# Reading an interface: a minibinder for a DUF309 protein

Our starting design is a helical minibinder of 80 residues, set against a bacterial DUF309 domain-containing protein. All structures and binding effects discussed here are computed predictions, not measurements.

Target sequence: MAPLPPRRLTDLPLPSYRHIPGETPHPTRSAEGHSYNPGGAQPDLPGLPDLPDLNRSAPLACEEFLYGVDLFNGGYWWECHEALEGLWRVAGRGSPAGHVLQAVIMCAVAHLKIIKGNTVGARRLFHNAERHVFEAEKMDLGLDLIGMLAETGAFVFQDSEKPAVLRLLD

Starting design: SKEDLIEELDELNEEYGLVGFFYMMDDEVIESLYQAAKEGDKSAIRSILDKLADEVLSDAGLKIFDKIRDKIIEKAIENA

Modelled complex:
């Protein structure tokens, strides 16, 4: 699946392939992986010392967040969840930004589950994403979350063949 | 029951935030875990979990998984 993404938010290069677990090489552990770095030291739990808390920081100034949106819109759903997971840990479970990040991650993984043929699991994740958007109350991290849910829903219930596009609010 | 297992896995995910692992777990994997847990076969549970983790987690995710693997095994057996 190679959707035509909307305008890019970062200048960071997209990965050379979209990872599908079990079908493509693992991005960092396989020698054929798009992010393989055999000499690199891996940090301990990434994110805590180096990532901003999006409950208190501007998301549009955070390159890691914007790259996560680029990955979502490019159909790099596994990579999107990886890029946002560290930000989610820093924001914290149950925080407003945490709810938004979790909802975006769930929508990304729901798309991946559809591609792998798991419609039941995808729909379960989508409904959980809806709950997290509701729990986030006023927090949106500058994203059109209602549009995200509408388009993800259309995709996971197969009312549309077009993957969702995650847009910034005006 | 299998539903109890699913609920417990969701609770572990909420606690540890290993989203790639728990969200990527499909119904076939859950069924395999449940059947192995019903038999008390910790080795089979471990093999299923380790295979999924290797397939879906980043290196950072694997470090978290290594810390909670035994807890997942215990919860699976308790809820079978």
């Amino acid at each position: 699946m190679a959707p035509l993404p909307p305008r890019r938010l970062t200048d960071l290069p997209l990965p050379s392939y979209r990872h599908i677990p079990g079908e493509t090489p693992h991005p960092t552990r396989s020698a054929e992986g798009h992010s393989y770095n055999p000499g690199g030291a891996q940090p301990d739990l990434p994110g805590l010392p180096d990532l901003p808390d999006l409950n208190r920081s501007a998301p549009l100034a955070c390159e890691e967040f914007l790259y996560g949106v680029d990955l979502f819109n490019g159909g790099y759903w596994w990579e999107c969840h990886e890029a946002l997971e560290g930000l989610w840990r820093v924001a914290g479970r149950g925080s407003p930004a945490g709810h938004v990040l979790q909802a975006v991650i769930m929508c990304a993984v729901a798309h991946l589950k559809i591609i792998k043929g798991n419609t039941v699991g995808a729909r379960r994740l989508f409904h959980n994403a809806e709950r997290h958007v509701f729990e986030a109350e006023k927090m949106d991290l500058g994203l059109d979350l209602i549009g995200m849910l509408a388009e993800t829903g259309a995709f996971v219930f197969q009312d549309s063949e077009k993957p969702a596009v995650l847009r910034l609010l005006d | 029951s299998k539903e109890d297992l699913i609920e417990e896995l969701d609770e572990l995910n909420e606690e540890y935030g290993l989203v790639g692992f728990f969200y990527m777990m499909d119904d076939e994997v859950i069924e395999s875990l449940y059947q192995a847990a019903k038999e008390g076969d910790k080795s089979a549970i471990r093999s299923i979990l380790d295979k999924l983790a290797d397939e879906v987690l980043s290196d950072a995710g694997l470090k978290i998984f290594d810390k909670i693997r035994d807890k997942i095994i215990e919860k699976a057996i308790e809820n079978a």

The binder's helix 2 lays Val19, Tyr23 and Met24 on a largely hydrophobic surface that includes the target's Trp78, Ile105, Met106, Val109 and Leu125. From helices 4 and 5, its Asp54 and Asp59 form salt bridges with the target's Arg29. On helix 1, its Asp10 pairs with the target's Arg124.

## 1. Ala60→Met

The binder's Ala60, in helix 5, only grazes the target's Leu45. In the prediction, the Ala60→Met variant outperforms the starting design and becomes the current lead.

Methionine packs against the target's Leu45 and Leu48. Its long, flexible side chain probably reaches a hydrophobic patch for which alanine is too short.

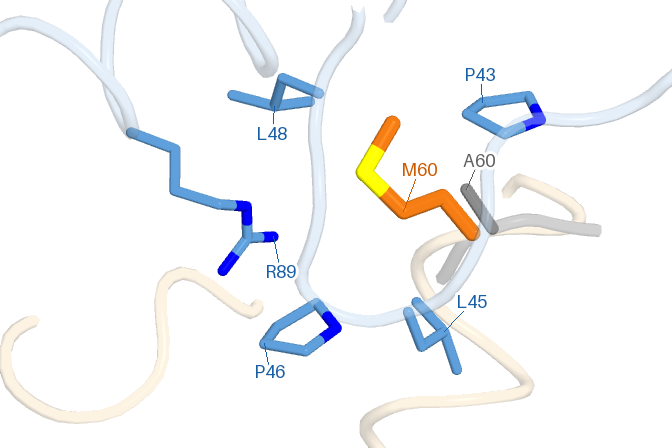
Ala60→Met beside the target's Leu45, Leu48 and Arg89, with the old side chain gray, the new one orange and target residues blue. Here and below, any dashes link polar atoms that lie close in one sampled model; the text goes by what most predictions agree on, which may be fewer bonds.

## 2. Glu15→Lys

Glu15, in the binder's helix 1, makes only glancing contact with the target's Arg93. With lysine here, the target is expected to find the binder a looser partner than the current lead.

Lysine is just as peripheral, and the binder's Ser58 loses its packing on the target's Glu82. Placing a positive charge near an arginine may account for the decline.

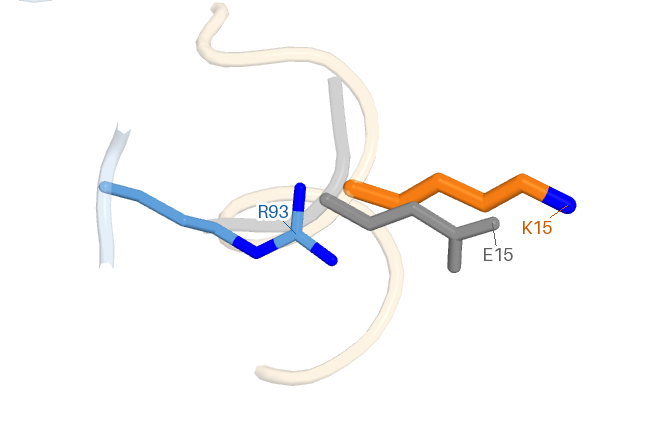
Glu15→Lys with the target's Arg93.

## 3. Met24→Gln

In the current lead, Met24 of helix 2 rests on the target's Trp78, His81, Val109 and Leu112. The Met24→Gln variant shows poorer predicted binding.

Glutamine merely brushes the surface. It is similar in length to methionine, but its polar amide is presumably a poor match for these mostly nonpolar neighbors.

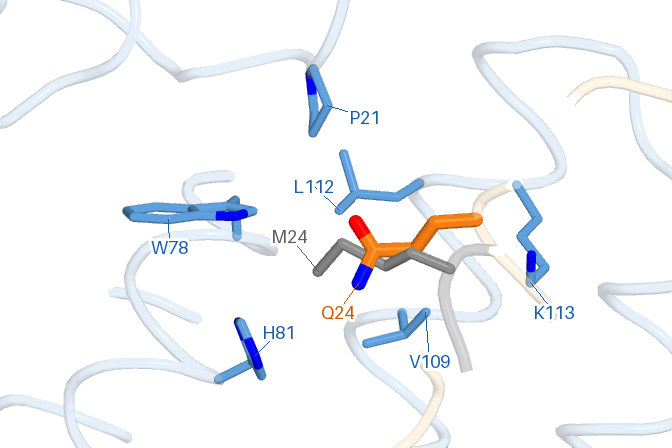
Met24→Gln with the target's Trp78, His81, Val109 and Leu112.

## 4. Tyr23→Phe

The binder's Tyr23 hydrogen-bonds to the target's Gln102, packs on Ile105, Met106 and Leu125, and has a backbone hydrogen bond with Lys113. The phenylalanine variant's modelled binding falls short of the current lead's.

The ring keeps most of its packing, trading the target's Ile105 for Val109, but the Gln102 bond disappears. Since this swap removes only a hydroxyl, that group seems to matter.

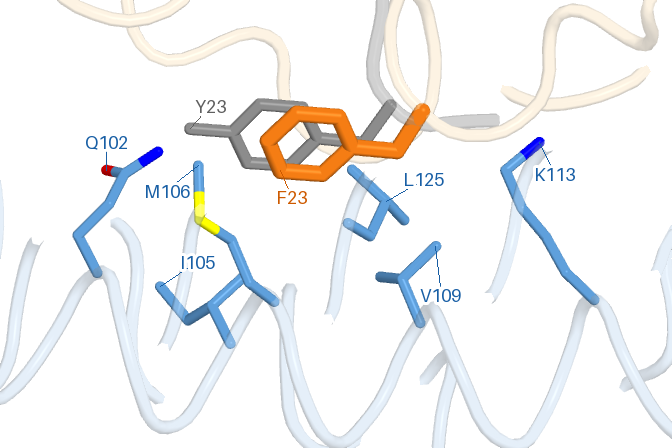
Tyr23→Phe with the target's Gln102, Ile105, Met106 and Leu125.

## 5. Asp59→Gln

Asp59, in the binder's helix 5, forms a salt bridge with the target's Arg29 and hydrogen bonds with Thr28 and Gln42. Put glutamine here, and the target is predicted to find the binder a far looser partner.

The model cannot place this variant reliably, so we have no new contacts to read. Losing the charge that pairs with the target's Arg29 is a plausible cause.

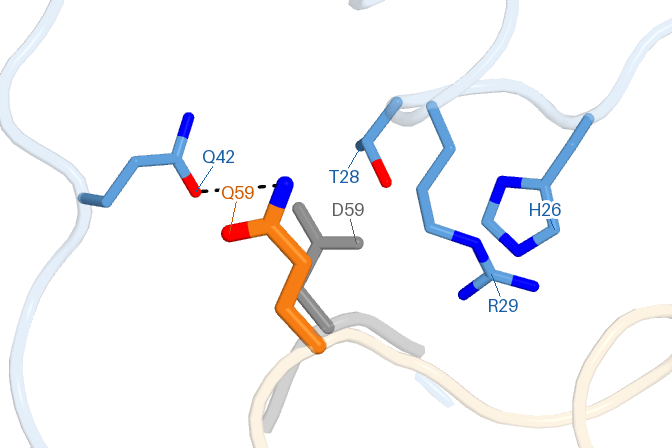
Asp59→Gln with the target's Thr28, Arg29 and Gln42.

## 6. Asp59→Lys

This swap reverses the charge on the same aspartate, the partner of the target's Thr28, Arg29 and Gln42. The variant shows much poorer computed binding than the current lead.

Again no trustworthy pose emerges. Lysine cannot replace the salt bridge and would probably repel the arginine.

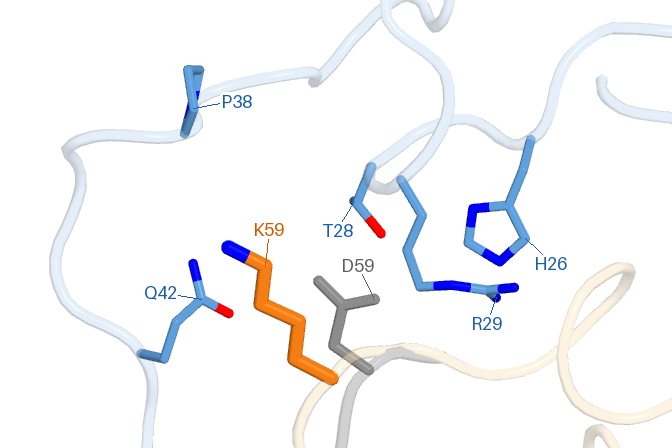
Asp59→Lys with the target's His26, Thr28, Arg29 and Gln42.

## 7. Tyr23→Ser

Serine offers a hydroxyl without the ring that the binder's Tyr23 lays on the target's Ile105, Met106 and Leu125. This variant is predicted to underperform the current lead.

It retains the backbone bond with the target's Lys113 and packing on Leu125, but loses Gln102, Ile105 and Met106. A hydroxyl on so short a side chain apparently cannot stand in for tyrosine's.

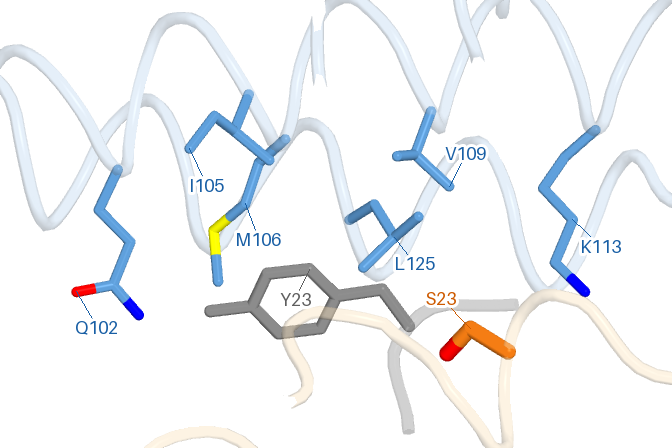
Tyr23→Ser with the target's Gln102, Ile105, Lys113 and Leu125.

## 8. Glu55→Phe

Glu55, in the binder's helix 4, lightly touches the target's His19, Pro21 and His26. With phenylalanine in its place, the target is expected to find the binder a much looser partner.

The prediction settles on no convincing arrangement, and glutamate's sparse contacts do not explain so large a drop. Perhaps the ring crowds the target's loop, or the negative charge helps near Arg29.

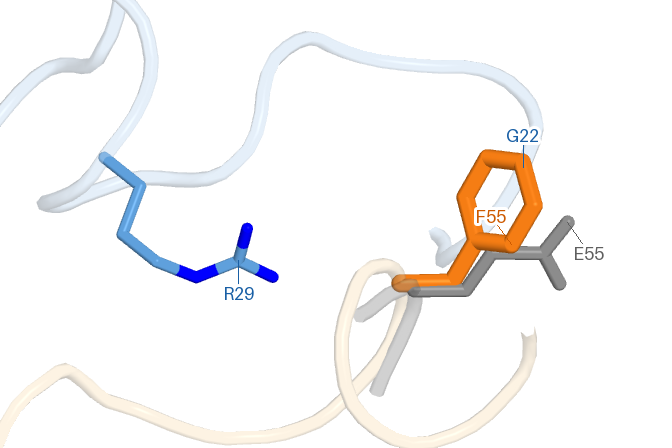
Glu55→Phe with the target's Gly22 and Arg29.

## 9. Tyr23→Met

Here a flexible, nonpolar chain replaces the tyrosine that bonds to the target's Gln102 and packs on Ile105, Met106 and Leu125. The variant shows weaker modelled binding than the current lead.

Methionine packs on the target's Met106, Val109 and Leu125, much as phenylalanine does. Taken together, the swaps at this position suggest that hydrophobic bulk needs a polar tip with enough reach.

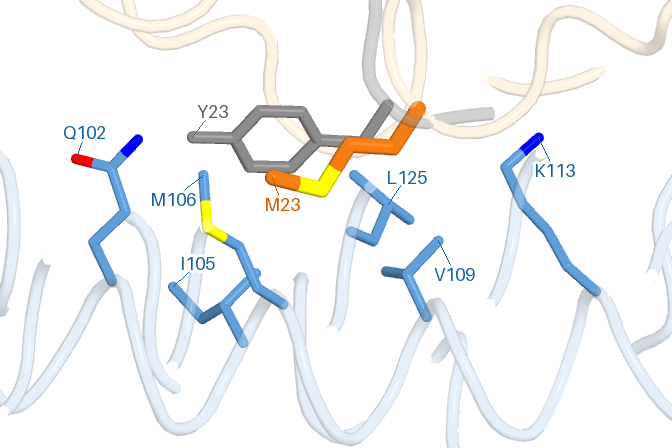
Tyr23→Met with the target's Gln102, Met106, Val109 and Leu125.

## 10. Val56→Glu

The binder's Val56, in helix 4, packs on the target's Pro21 and has a backbone hydrogen bond with Trp78. The Val56→Glu variant's predicted binding roughly parallels the current lead's, so the swap is not carried forward.

Glutamate preserves both contacts. A main-chain bond needs no particular side chain, and glutamate's methylene groups can probably cover the proline as valine does.

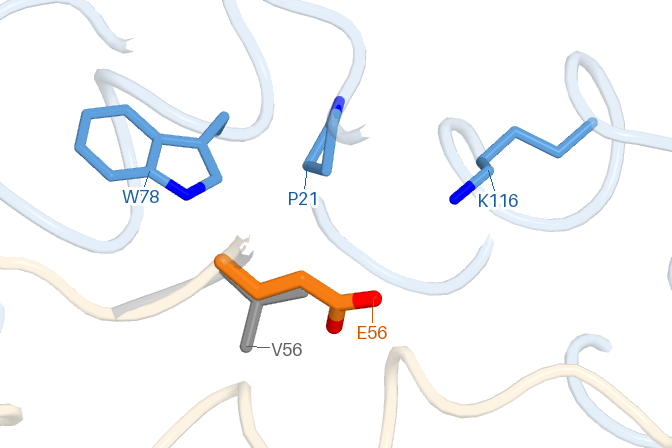
Val56→Glu with the target's Pro21, Trp78 and Lys116.

## 11. Asp59→Ala

Alanine removes the carboxylate with which the binder's Asp59 engages the target's Thr28, Arg29 and Gln42. The target is predicted to find this variant a far looser partner than the current lead.

Once more, its placement is uncertain. Polar, positive and small replacements all fare badly, which points to the missing carboxylate as the common cause.

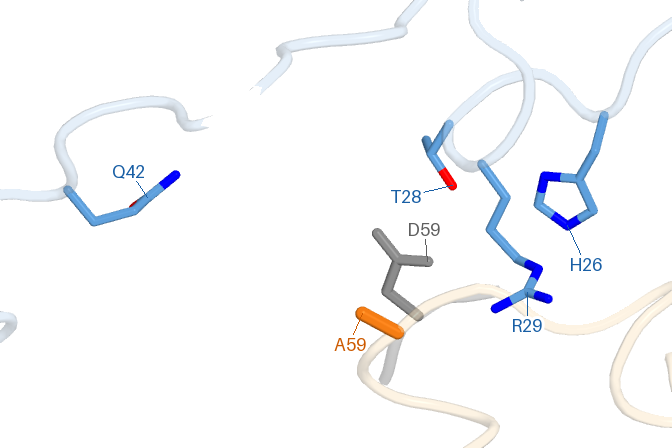
Asp59→Ala with the target's Thr28, Arg29 and Gln42.

## 12. Asp27→Ile

In the current lead, Asp27 of helix 3 forms a salt bridge with the target's Arg124. The Asp27→Ile variant shows poorer computed binding.

Isoleucine only skims the target's Asn118. The swap appears to give up a charge pair without earning any useful packing in return.

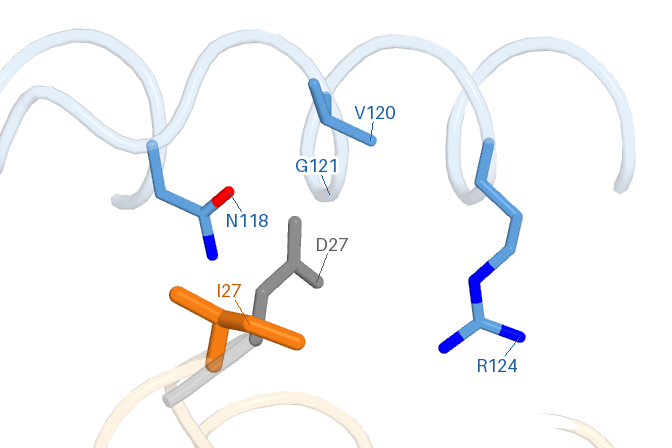
Asp27→Ile with the target's Asn118 and Arg124.

## 13. Asn13→Asp

Asn13, in the binder's helix 1, sits just within reach of the target's Trp88 and Gln102. The aspartate variant's modelled binding about matches that of the current lead, which stays in place.

Aspartate makes no lasting contact, so this position seems to contribute little. Notice that the binder's Tyr23 switches its hydrogen bond from the target's Gln102 to Asn128, suggesting that either partner can serve.

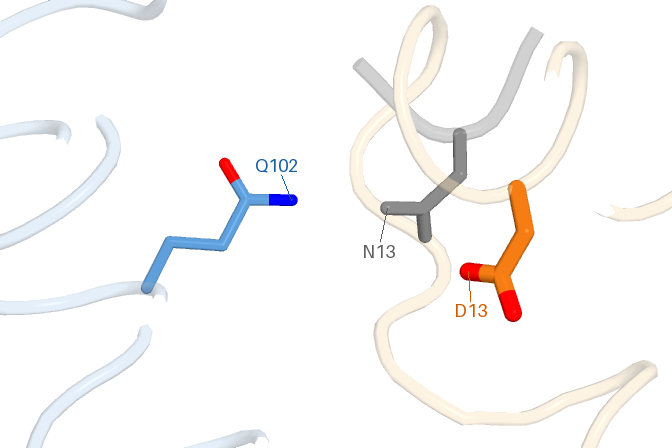
Asn13→Asp with the target's Gln102.

## 14. Gly20→Val

Gly20, in the binder's helix 2, has no side chain and scarcely meets the target's His81. With valine here, the target is expected to find the binder a far tighter partner, and this variant becomes the current lead.

Valine packs on the target's Trp78 and His81, probably filling a gap beside their rings. Other binder residues adjust: Val19 gains the target's Val109, Glu14 pairs with Arg131, and Tyr23 leaves Gln102 and Met106 while gaining Arg124.

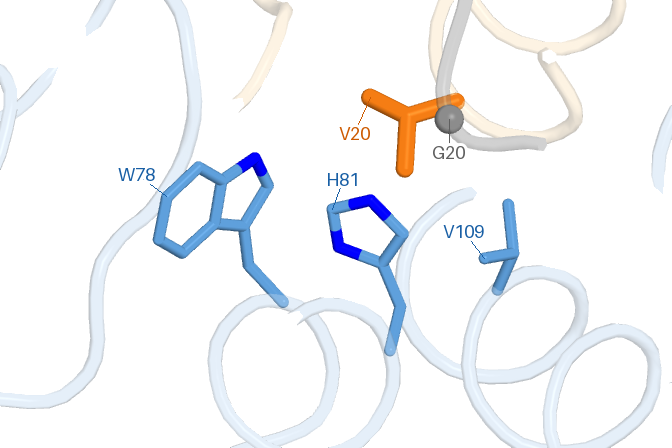
Gly20→Val with the target's Trp78, His81 and Val109.

## 15. Gly61→Ser

The binder's Gly61, in helix 5, lies in faint contact with the target's Glu85. The Gly61→Ser variant shows poorer predicted binding than the current lead.

Serine adds hydrogen bonds to the target's Glu85 and Arg89, but the binder's Met60 loses its packing on Gly86. The new bonds may not repay the cost of stripping water from polar groups and nudging a neighbor.

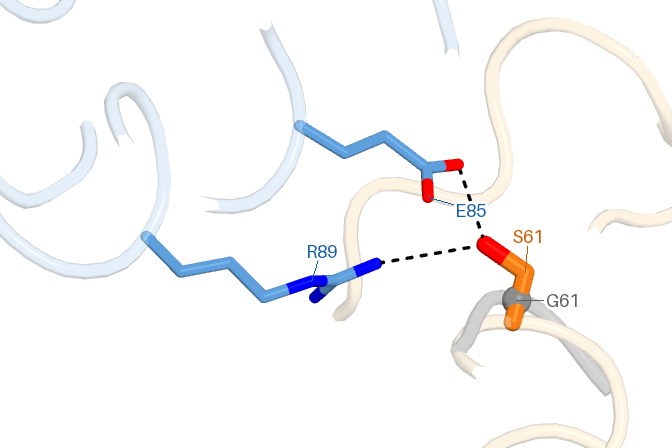
Gly61→Ser with the target's Glu85 and Arg89.

## 16. Asp54→Gln

Asp54, in the binder's helix 4, holds the target's Arg29 through a salt bridge and a backbone hydrogen bond. The glutamine variant is predicted to underperform the current lead by a wide margin.

The backbone bond survives, but a neutral hydrogen bond replaces the salt bridge, so charge is probably what counts. The binder's Val20 and Met60 also lose their packing on the target's Trp78 and Arg89, respectively.

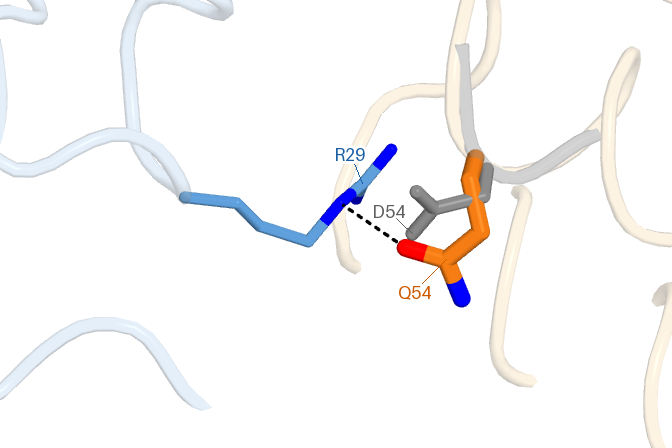
Asp54→Gln with the target's Arg29.

## 17. Leu18→Ile

Leu18, in the loop before the binder's helix 2, just brushes the target's Arg89. With isoleucine here, the target is expected to find the binder a looser partner than the current lead.

The direct contact stays marginal and explains little. The binder's Met60 loses its packing on the target's Arg89, hinting that branching nearer the backbone shifts the local fit.

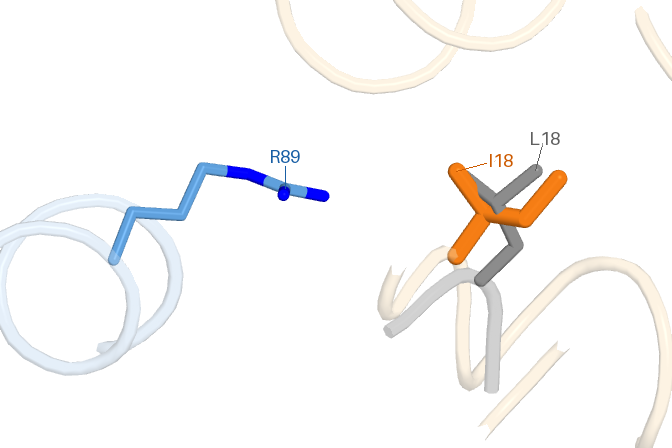
Leu18→Ile with the target's Arg89.

## What this target wants from a binder

The best design overall carries Ala60→Met and Gly20→Val. It is predicted to bind far better than the starting design, with a confidently modelled interface.

Final design: SKEDLIEELDELNEEYGLVVFFYMMDDEVIESLYQAAKEGDKSAIRSILDKLADEVLSDMGLKIFDKIRDKIIEKAIENA

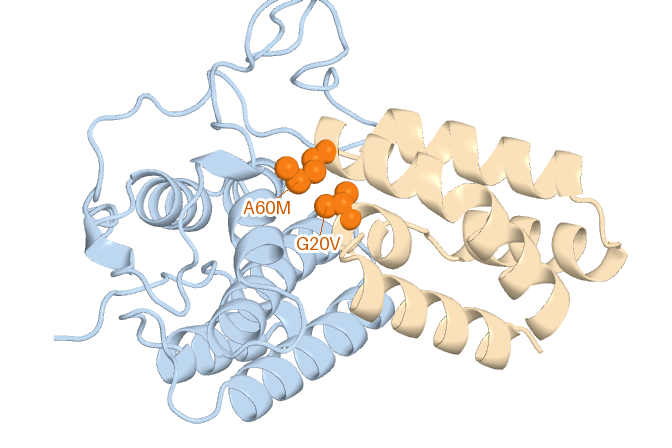
The final complex, with the target pale blue, the binder pale orange and the side chains that differ from the start as orange spheres.

The predictions favor hydrophobic side chains where the binder leaves space unfilled: valine at position 20 against the target's Trp78 and His81, and methionine at 60 against Leu48 and its neighbors. On helix 2, they also prefer nonpolar methionine to glutamine at 24. At 23 they favor tyrosine, whose ring packs on the target's Leu125 and whose hydrogen bond goes to Asn128 in the final model.

They also favor acidic residues facing the target's arginines, above all the binder's Asp54 and Asp59 at Arg29, with a smaller role for Asp27 near Arg124. Binder positions 13 and 56 tolerate the acidic swaps tried, without predicted gain.

The changes to avoid, on these predictions, are removing either carboxylate at the target's Arg29 and putting phenylalanine at binder position 55. Lysine at 15, isoleucine at 18 and serine at 61 carry smaller penalties, and that serine shows why extra hydrogen bonds need not make a better design.